Interviewer: What chemical problem does this site on a phosphoribosyltransferase from Nitrososphaeria pose?

Designer: It mixes greasy side chains, exposed backbone and positive charges, so a binder has to cover the nonpolar parts while satisfying the polar ones. Every structure and outcome here is computed, with nothing measured in an assay.

Interviewer: The target sequence is: MDISFKKNLKCTDKEIILNWNDIDKLIECICRKIKIKLENVLKEYEIIAITNGGIIPATIISYSLGINIINLFPIINKKIIHEKMPFFDKTKRYLLIDEIYDTGKTFKKTSRCLKLINHLDIFLVKRYNTNSSNNQIYGKILDDHRWVVFPWEKTVIN

The starting binder, a 70-residue minibinder, is: GVSLRRLSKNKIGIRVEPDPGAKDPEEAEPQYLVVDLEKFRKDEEEFRRDLSMFSPKIVEEAVKKLRSVN

The predicted pose of the binder on its target:
């Protein structure tokens, strides 16, 4: 557990604000854990990114690990968009990626469509240390109820 | 029910609905699986075991539809 991540987060009364340096550290930590756990079988993996929040973390992890195939798991307004669902190969293994594990509802809902599919649950931050599983890999537990703002959420086009 | 979609020459996507009449699977979601057509034709029994979580009627519907694919 990397205790140093807890000491350096910027917070306001309402928000936990992650900058790109925080993201770099979280992803470095996650990718190291993935490499240790998977070792030589890593090349057999594909990525499933939960939309839209998982897309940027998944893309960065894709480049860091050399995993070239990203499948999108389509969720809009907390609903699975079944019409856009890809098909999954039960002979393959997947990294299921989102930016945050909050209550776990999103990962639980997604897993119901992946009952026959071997996957690990990957997320940058976990709000509280709940619902622990050997199939989870993440960077940091927040232990905090405040809204998390990711750096890509602050983009402004003039 | 079972729906098929051809993905490539040898790969068929199947969407397998849960049995709507079963009391217990009300929270069950469809499954979205790739089927290797050559593998299916060589060993239908393995395919049936892969779908053993579904009712026999659903599994037989899937098998019959896959047999009909060129």
């Amino acid at each position: 557990m990397d205790i140093s991540f807890k000491k350096n987060l910027k917070c306001t009364d309402k928000e936990i604000i992650l900058n790109w340096n925080d993201i770099d550290k979280l992803i470095e930590c996650i990718c190291r854990k993935i490499k240790i756990k998977l070792e030589n079988v890593l090349k057999e993996y594909e990525i499933i990114a939960i939309t839209n929040g998982g897309i940027i973390p998944a893309t960065i992890i894709s480049y860091s690990l050399g995993i070239n195939i990203i499948n999108l798991f389509p969720i809009i307004n907390k609903k699975i968009i079944h019409e856009k669902m890809p098909f999954f190969d039960k002979t393959k293994r997947y990294l299921l990626i989102d930016e945050i594990y909050d209550t776990g509802k999103t990962f639980k809902k997604t897993s119901r469509c992946l009952k026959l599919i071997n996957h690990l649950d990957i997320f940058l931050v976990k709000r509280y240390n709940t619902n622990s599983s050997n199939n989870q890999i993440y960077g940091k537990i927040l232990d905090d109820h405040r809204w998390v703002v990711f750096p890509w959420e602050k983009t402004v086009i003039n | 029910g079972v729906s098929l979609r051809r993905l490539s020459k040898n790969k068929i996507g199947i969407r397998v609905e849960p049995d709507p009449g079963a009391k217990d699977p009300e929270e069950a979601e469809p499954q979205y699986l790739v089927v290797d057509l050559e593998k299916f034709r060589k060993d239908e029994e393995e395919f049936r075991r892969d779908l053993s979580m579904f009712s026999p009627k659903i599994v037989e519907e899937a098998v019959k539809k896959l047999r009909s694919v060129n």

How do they meet?

Designer: The binder's third strand pairs with the backbone of target F88, while neighbouring residues reach target H82, F87, K90 and the stretch from R112 to L116. Numbered residues above 70 always belong to the target, and the rest to the binder. Each variant is compared with the parent sequence, the best design so far.

Interviewer: Take M to D at position 53, where the loop methionine rests on target K115 and L116. Weaker or stronger?

Designer: Weaker, by prediction. The aspartate touches only L116, and binder E29 loses its hydrogen bond to H82. A short, charged side chain probably covers this nonpolar surface poorly, even with a lysine nearby.

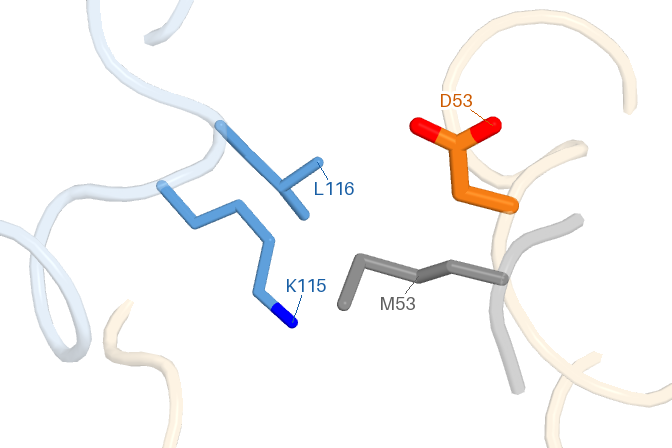
M to D at position 53 beside target K115 and L116, with the old side chain gray, the new one orange and target residues blue. In every panel, a dashed line is a polar contact in that particular model; the discussion ignores those that don't recur across predictions.

Interviewer: Now R to M at position 5, R to H at 15, V to E at 34 and D to F at 50. R5 touches target F87, R15 grazes H82 and F87, V34 lies against F87 to D89 and pairs with F88, and D50 forms a salt bridge with K90. Tighter or looser?

Designer: Much looser in the prediction, with no reliable placement. A charge against aromatic rings and a lost salt bridge are both plausible causes, but neither is isolated.

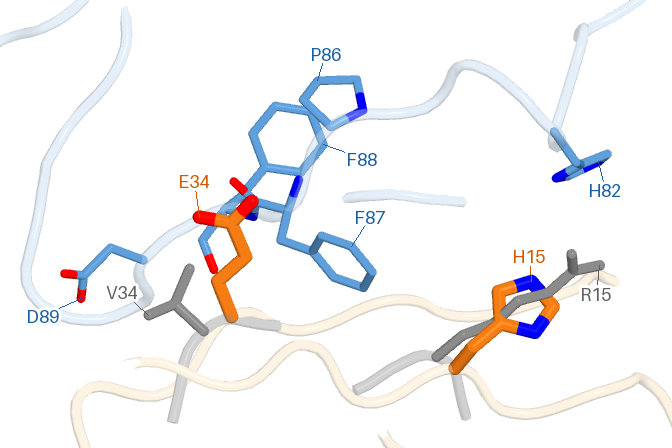
V to E at position 34 and R to H at 15, overlaid on the parent's pose near target H82 and P86 to D89.

Interviewer: Rate P to A at position 30 with Y to R at 32. Both touch target H82; the tyrosine also hydrogen-bonds to it, covers M85 and F87, and pairs with F88.

Designer: The pair is predicted to hurt badly. A30 still touches H82, and R32 bonds to the backbone of H82 and M85, but binder Q31 lets go of K115. New hydrogen bonds may be poor compensation for an aromatic ring.

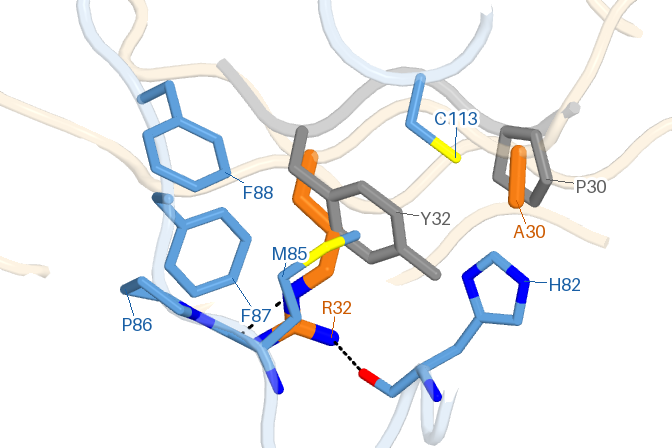
Y to R at position 32 and P to A at 30, near target H82, M85 and F87.

Interviewer: Binder Q31 bonds to the backbone of target R112 and K115 and touches C113 and K115. Does Q to Y at position 31 improve recognition?

Designer: No, computed recognition worsens sharply, and the binder's position becomes uncertain. Glutamine's amide can both donate and accept hydrogen bonds, and a bulky phenol probably cannot reproduce its fit to that backbone.

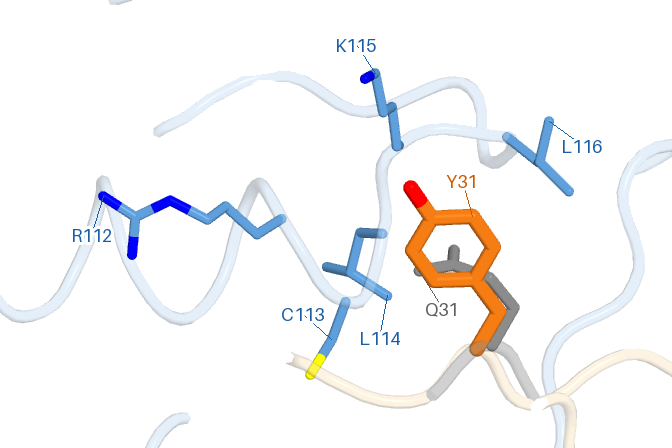
Q to Y at position 31, beside target R112 to L116.

Interviewer: Do Y to W at position 32 and D to N at 50 make it stick better? These are the ring on target H82, M85 and F87, and the partner of K90.

Designer: No, predicted binding is far worse, without a dependable arrangement. Asparagine gives up the charge and tryptophan adds bulk; this variant cannot separate the two.

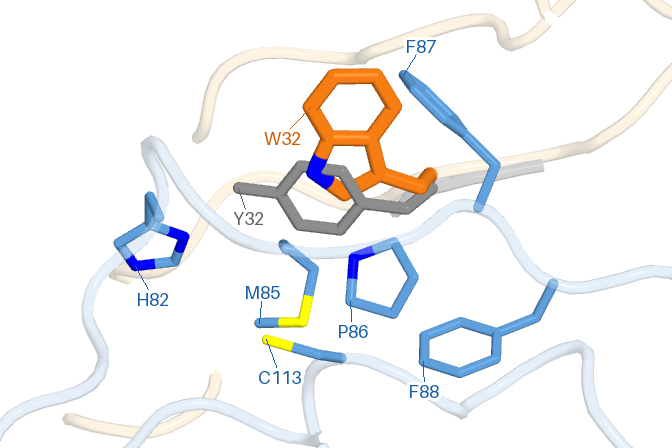
Y to W at position 32, overlaid on the parent's pose near target H82, M85 and F87.

Interviewer: Binder F54 sits in a loop against target L116. Where does F to S at position 54 stand?

Designer: Far behind the parent sequence in modelled binding, with no trustworthy complex. Serine removes a large nonpolar group, which may support the binder's own fold as well as cover L116.

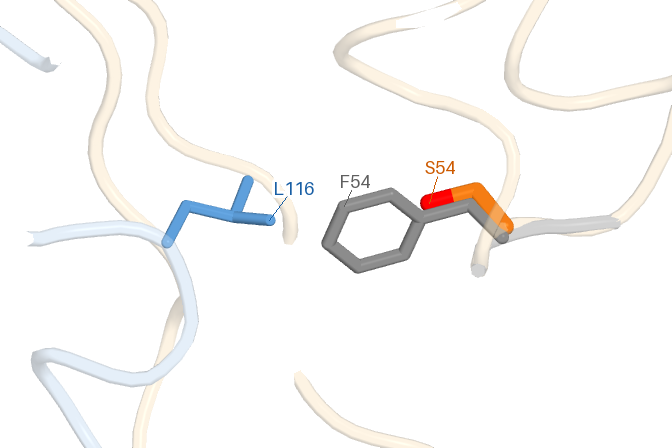
F to S at position 54, overlaid on the parent's pose beside target L116.

Interviewer: Consider E to D at position 27 and E to G at 29. E27 has no lasting contact, while E29 bonds to target H82 and touches R112 and C113. Weaker or stronger?

Designer: Predicted stronger, so this becomes the parent sequence. D27 makes a backbone hydrogen bond to K115, and G29 bonds backbone to backbone with R112. Glycine may let the loop settle closer, though the credit is shared.

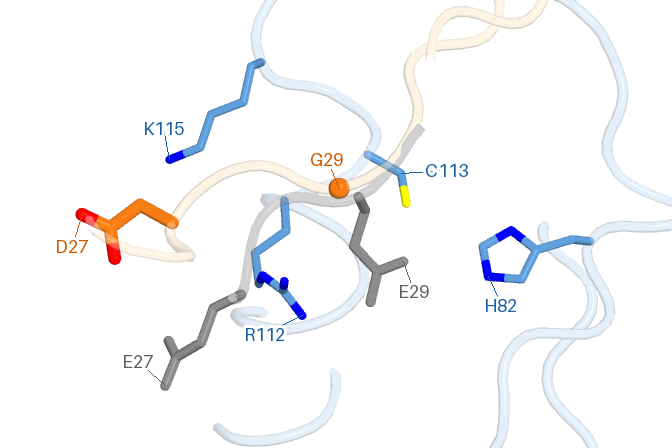
E to G at position 29 and E to D at 27, near target H82, R112, C113 and K115.

Interviewer: With L to R at position 33, where the strand's leucine meets target L116, is binding tighter or looser?

Designer: Far looser, as computed. Arginine reaches the K115 backbone and I117 but leaves L116. Those gains apparently cannot replace the fit between two leucines, and the added positive charge may suit this basic site poorly.

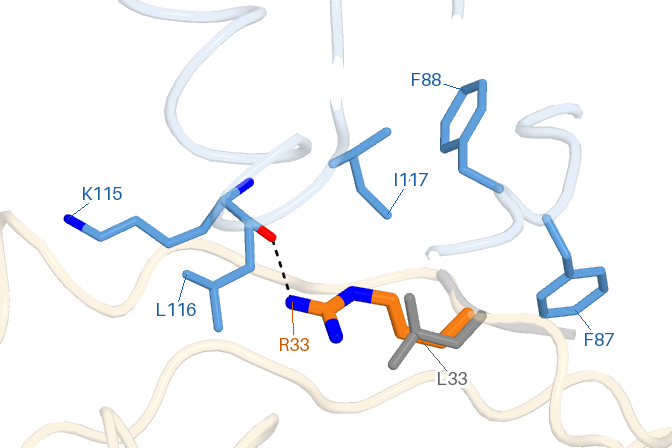
L to R at position 33, near target K115, L116 and I117.

Interviewer: Rate L to I at position 7, G to W at 29, L to H at 33 and V to F at 34. The old residues meet target F87, the R112 backbone, L116, and F87 and F88, respectively.

Designer: Together they hurt greatly in the prediction, and no convincing pose emerges. Crowding at 29 or 34 is conceivable, but no single replacement can be blamed.

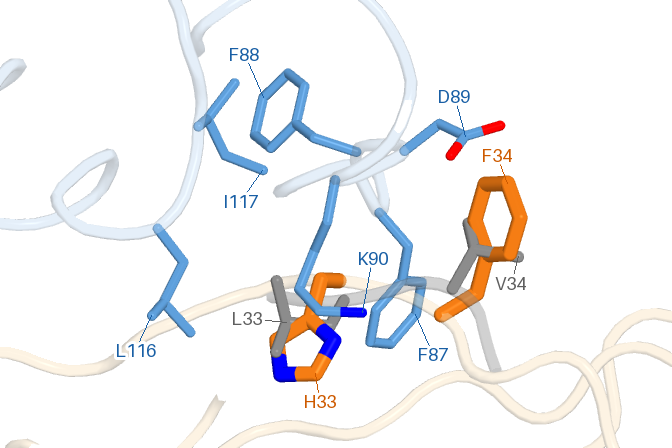
V to F at position 34 and L to H at 33, near target F87 to K90, L116 and I117.

Interviewer: Binder R15 brushes target H82 and F87, and G29 bonds to R112. Does R to P at position 15 with G to D at 29 improve recognition?

Designer: No, predicted recognition falls steeply and the placement is unresolved. Proline could disrupt the binder's second strand, and aspartate could disturb the loop.

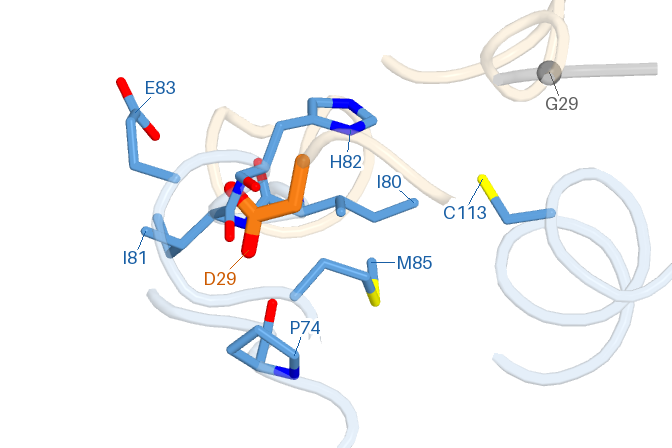
G to D at position 29, overlaid on the parent's pose near target I80 to E83 and C113.

Interviewer: What about D to E at position 27, G to S at 29, Y to Q at 32 and D to E at 50? They currently engage target K115, R112, the patch around F87, and K90, respectively. Does it stick better?

Designer: No, modelled binding is worse. E50 keeps the salt bridge, but both backbone bonds from 27 and 29 disappear. Q32 bonds to the M85 and P86 backbone while leaving H82 and C113. Either the loop or the missing ring could account for it.

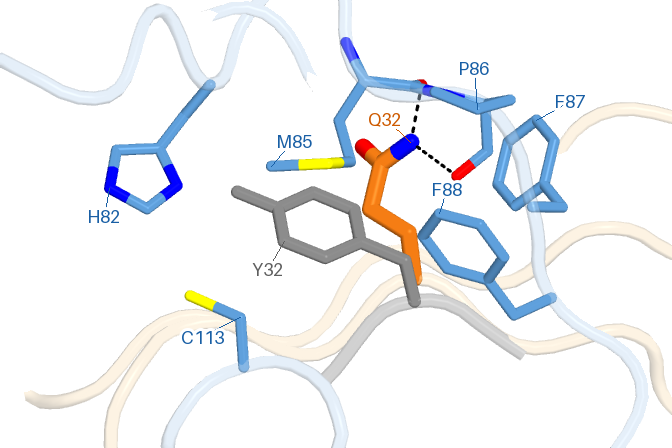
Y to Q at position 32, near target H82, M85 to F88 and C113.

Interviewer: Binder K39, in the first helix, only skims target T91. Where does K to R at position 39 stand?

Designer: Ahead in predicted binding, and it joins the parent sequence. The arginine sits near K90, a like charge, so the contacts do not explain the gain.

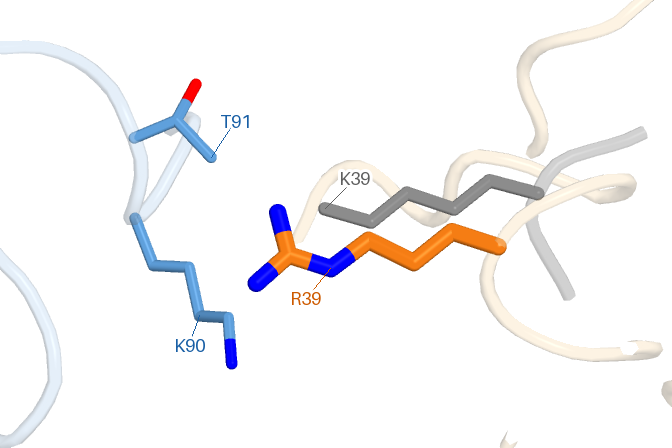
K to R at position 39, beside target K90 and T91.

Interviewer: Try G to L at position 29, where glycine bonds to the backbone of target R112. Weaker or stronger?

Designer: Weaker, the prediction says. Leucine touches R112 and C113, but the backbone bond goes, as does binder Y32's contact with C113. The side chain seems to hold the loop away.

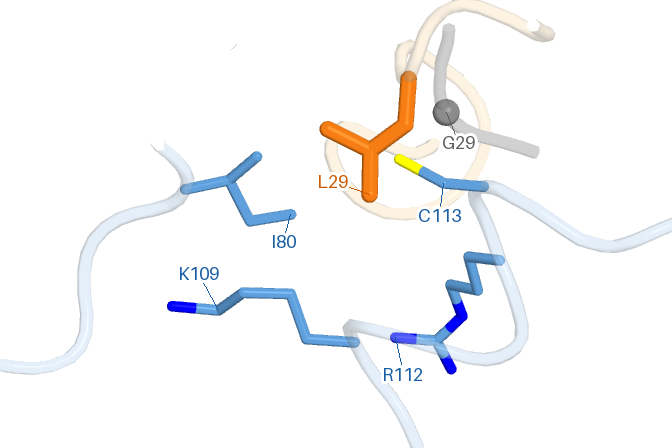
G to L at position 29, near target I80, K109, R112 and C113.

Interviewer: And G to V at position 29, replacing that same glycine: tighter or looser?

Designer: Much looser by computation. Valine also trades the backbone bond for contact with R112 and C113. Binder E26 gains a salt bridge to R112, but E46 loses one to K90. Branching next to the backbone may restrict the loop more than leucine does.

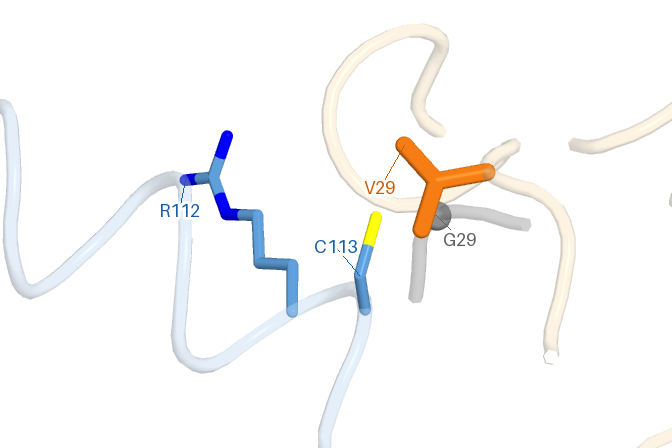
G to V at position 29, beside target R112 and C113.

Interviewer: Rate A to F at position 28, Y to W at 32, M to F at 53 and S to A at 68. A28 touches target K115; Y32 bonds to H82 and covers M85, F87 and C113; M53 touches K115 and L116; S68 has no regular contact.

Designer: They are predicted to help, and all four enter the parent sequence. F28 keeps K115 and adds a backbone bond to R112. W32 lies against H82, M85, F87 and C113, F53 retains methionine's partners, and A68 stays clear. Broader nonpolar coverage is a plausible shared cause. Tryptophan evidently can fit, so its earlier setback may reflect N50 or the different parent.

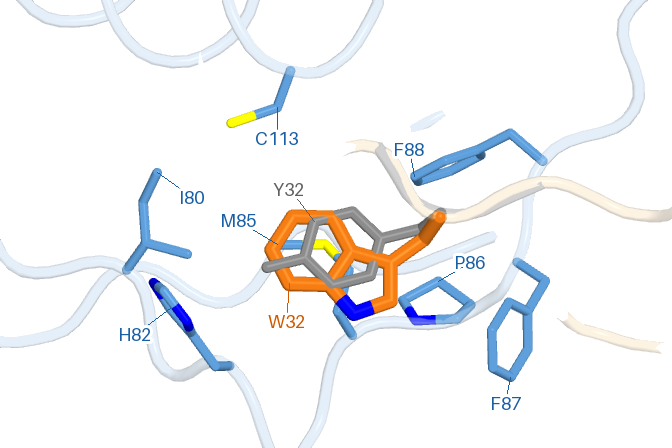
Y to W at position 32, near target H82, M85, F87 and C113.

Interviewer: Binder E26 now makes a backbone bond to target R112, and F53 covers K115 and L116. Does E to D at position 26 with F to T at 53 improve recognition?

Designer: No, it worsens in the model. Neither new residue keeps a steady contact, and binder D50 loses L116. Threonine may be too small, like aspartate at 53 before it, though D26 could contribute.

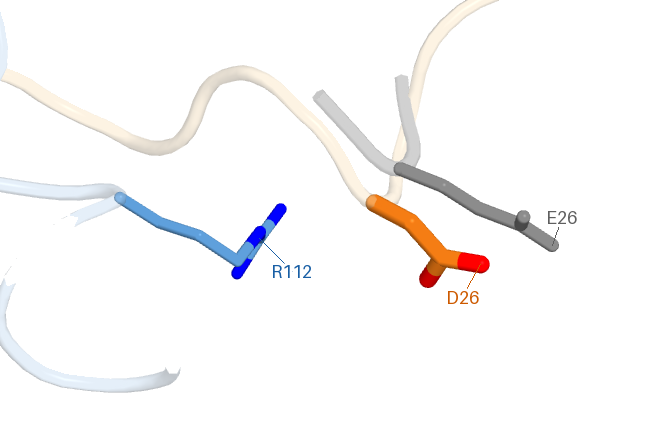
E to D at position 26, beside target R112.

Interviewer: Do P to K at position 30 and L to F at 33 make it stick better? The proline lightly meets target H82, R112 and C113, and the leucine rests on L116.

Designer: No, predicted binding is much worse, with no settled pose. The loop may need proline's rigidity, or the ring may not fit where leucine does.

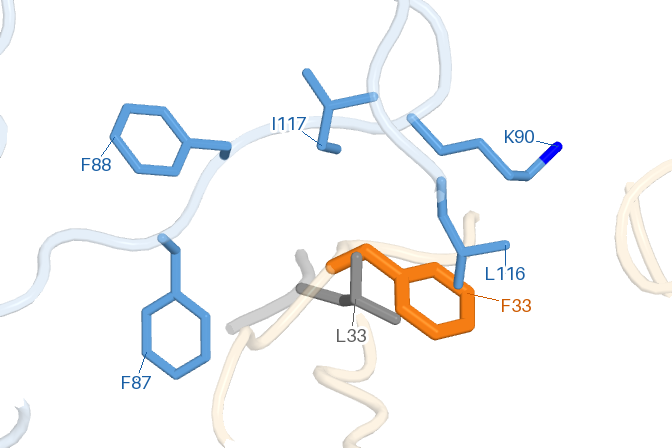
L to F at position 33, near target F87, F88, K90, L116 and I117.

Interviewer: Where does E to L at position 26 with D to N at 27 stand? E26 has its backbone bond to target R112, and D27 now just grazes R112 and K115.

Designer: About level in the prediction, so the parent sequence stays. Both sets of contacts persist without the two negative charges, suggesting that these side chains matter little here.

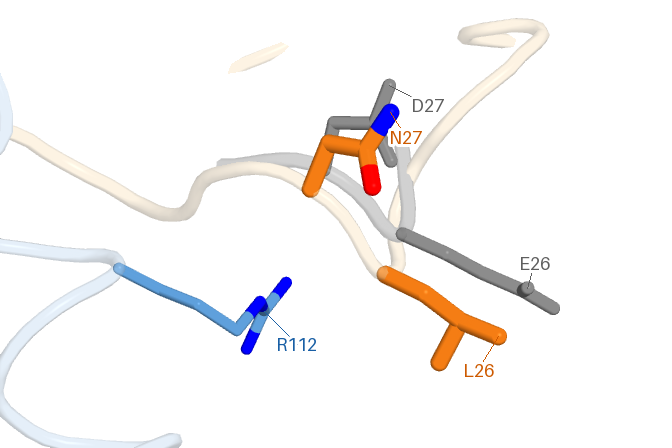
D to N at position 27 and E to L at 26, beside target R112.

Interviewer: Take L to Y at position 7 and W to R at 32. L7 touches target F87, and W32 spans H82, M85, F87 and C113. Weaker or stronger?

Designer: Predicted far weaker. Y7 still meets F87. R32 again bonds to the H82 and M85 backbone, but no longer lies against H82 or C113. Both arginine variants point to a need for a ring, though neither isolates it.

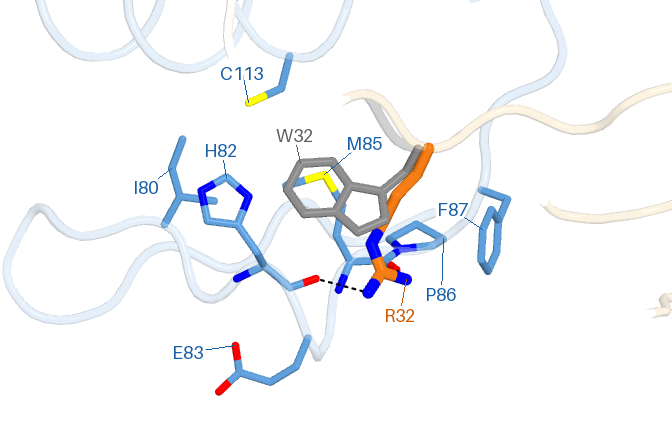
W to R at position 32, near target H82, M85 to F87 and C113.

Interviewer: Which design is best overall?

Designer: The one carrying D27, F28, G29, W32, R39, F53 and A68. Its interface is confidently modelled, and its predicted binding is far better than the starting binder's.

Its sequence is: GVSLRRLSKNKIGIRVEPDPGAKDPEDFGPQWLVVDLERFRKDEEEFRRDLSFFSPKIVEEAVKKLRAVN

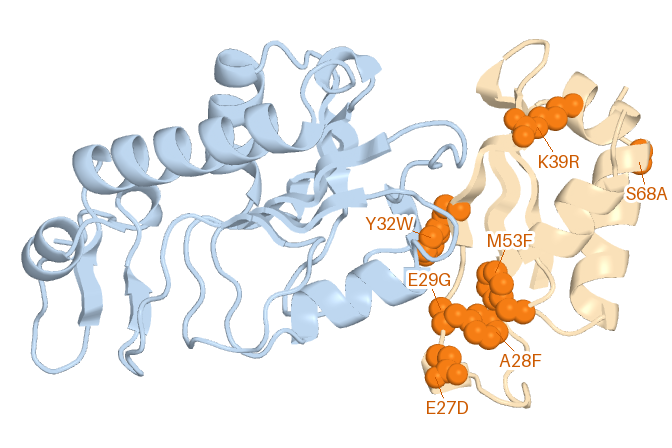
The whole final complex, with the target pale blue, the binder pale orange and side chains that differ from the start as orange spheres.

Interviewer: What does this target want from a binder?

Designer: The predictions favor a strand that pairs with target F88 through binder positions 32 and 34, beside a loop that offers its backbone to R112. The clearest preferences, from single replacements, are glycine at 29, glutamine at 31 for the target's backbone, leucine at 33 against L116, a sizeable nonpolar residue at 53, and phenylalanine at 54, although that one is not among the final contacts. Arginine at 39 is favored for reasons that remain unclear.

Combined replacements suggest, less firmly, an aromatic ring at 32 across H82, M85 and F87, valine at 34, and an acid at 50 facing K90. Positions 26 and 27 look more tolerant. The predictions discourage bulk at 29, tyrosine at 31, and trading nonpolar contacts for charged or small polar side chains, even when new hydrogen bonds appear.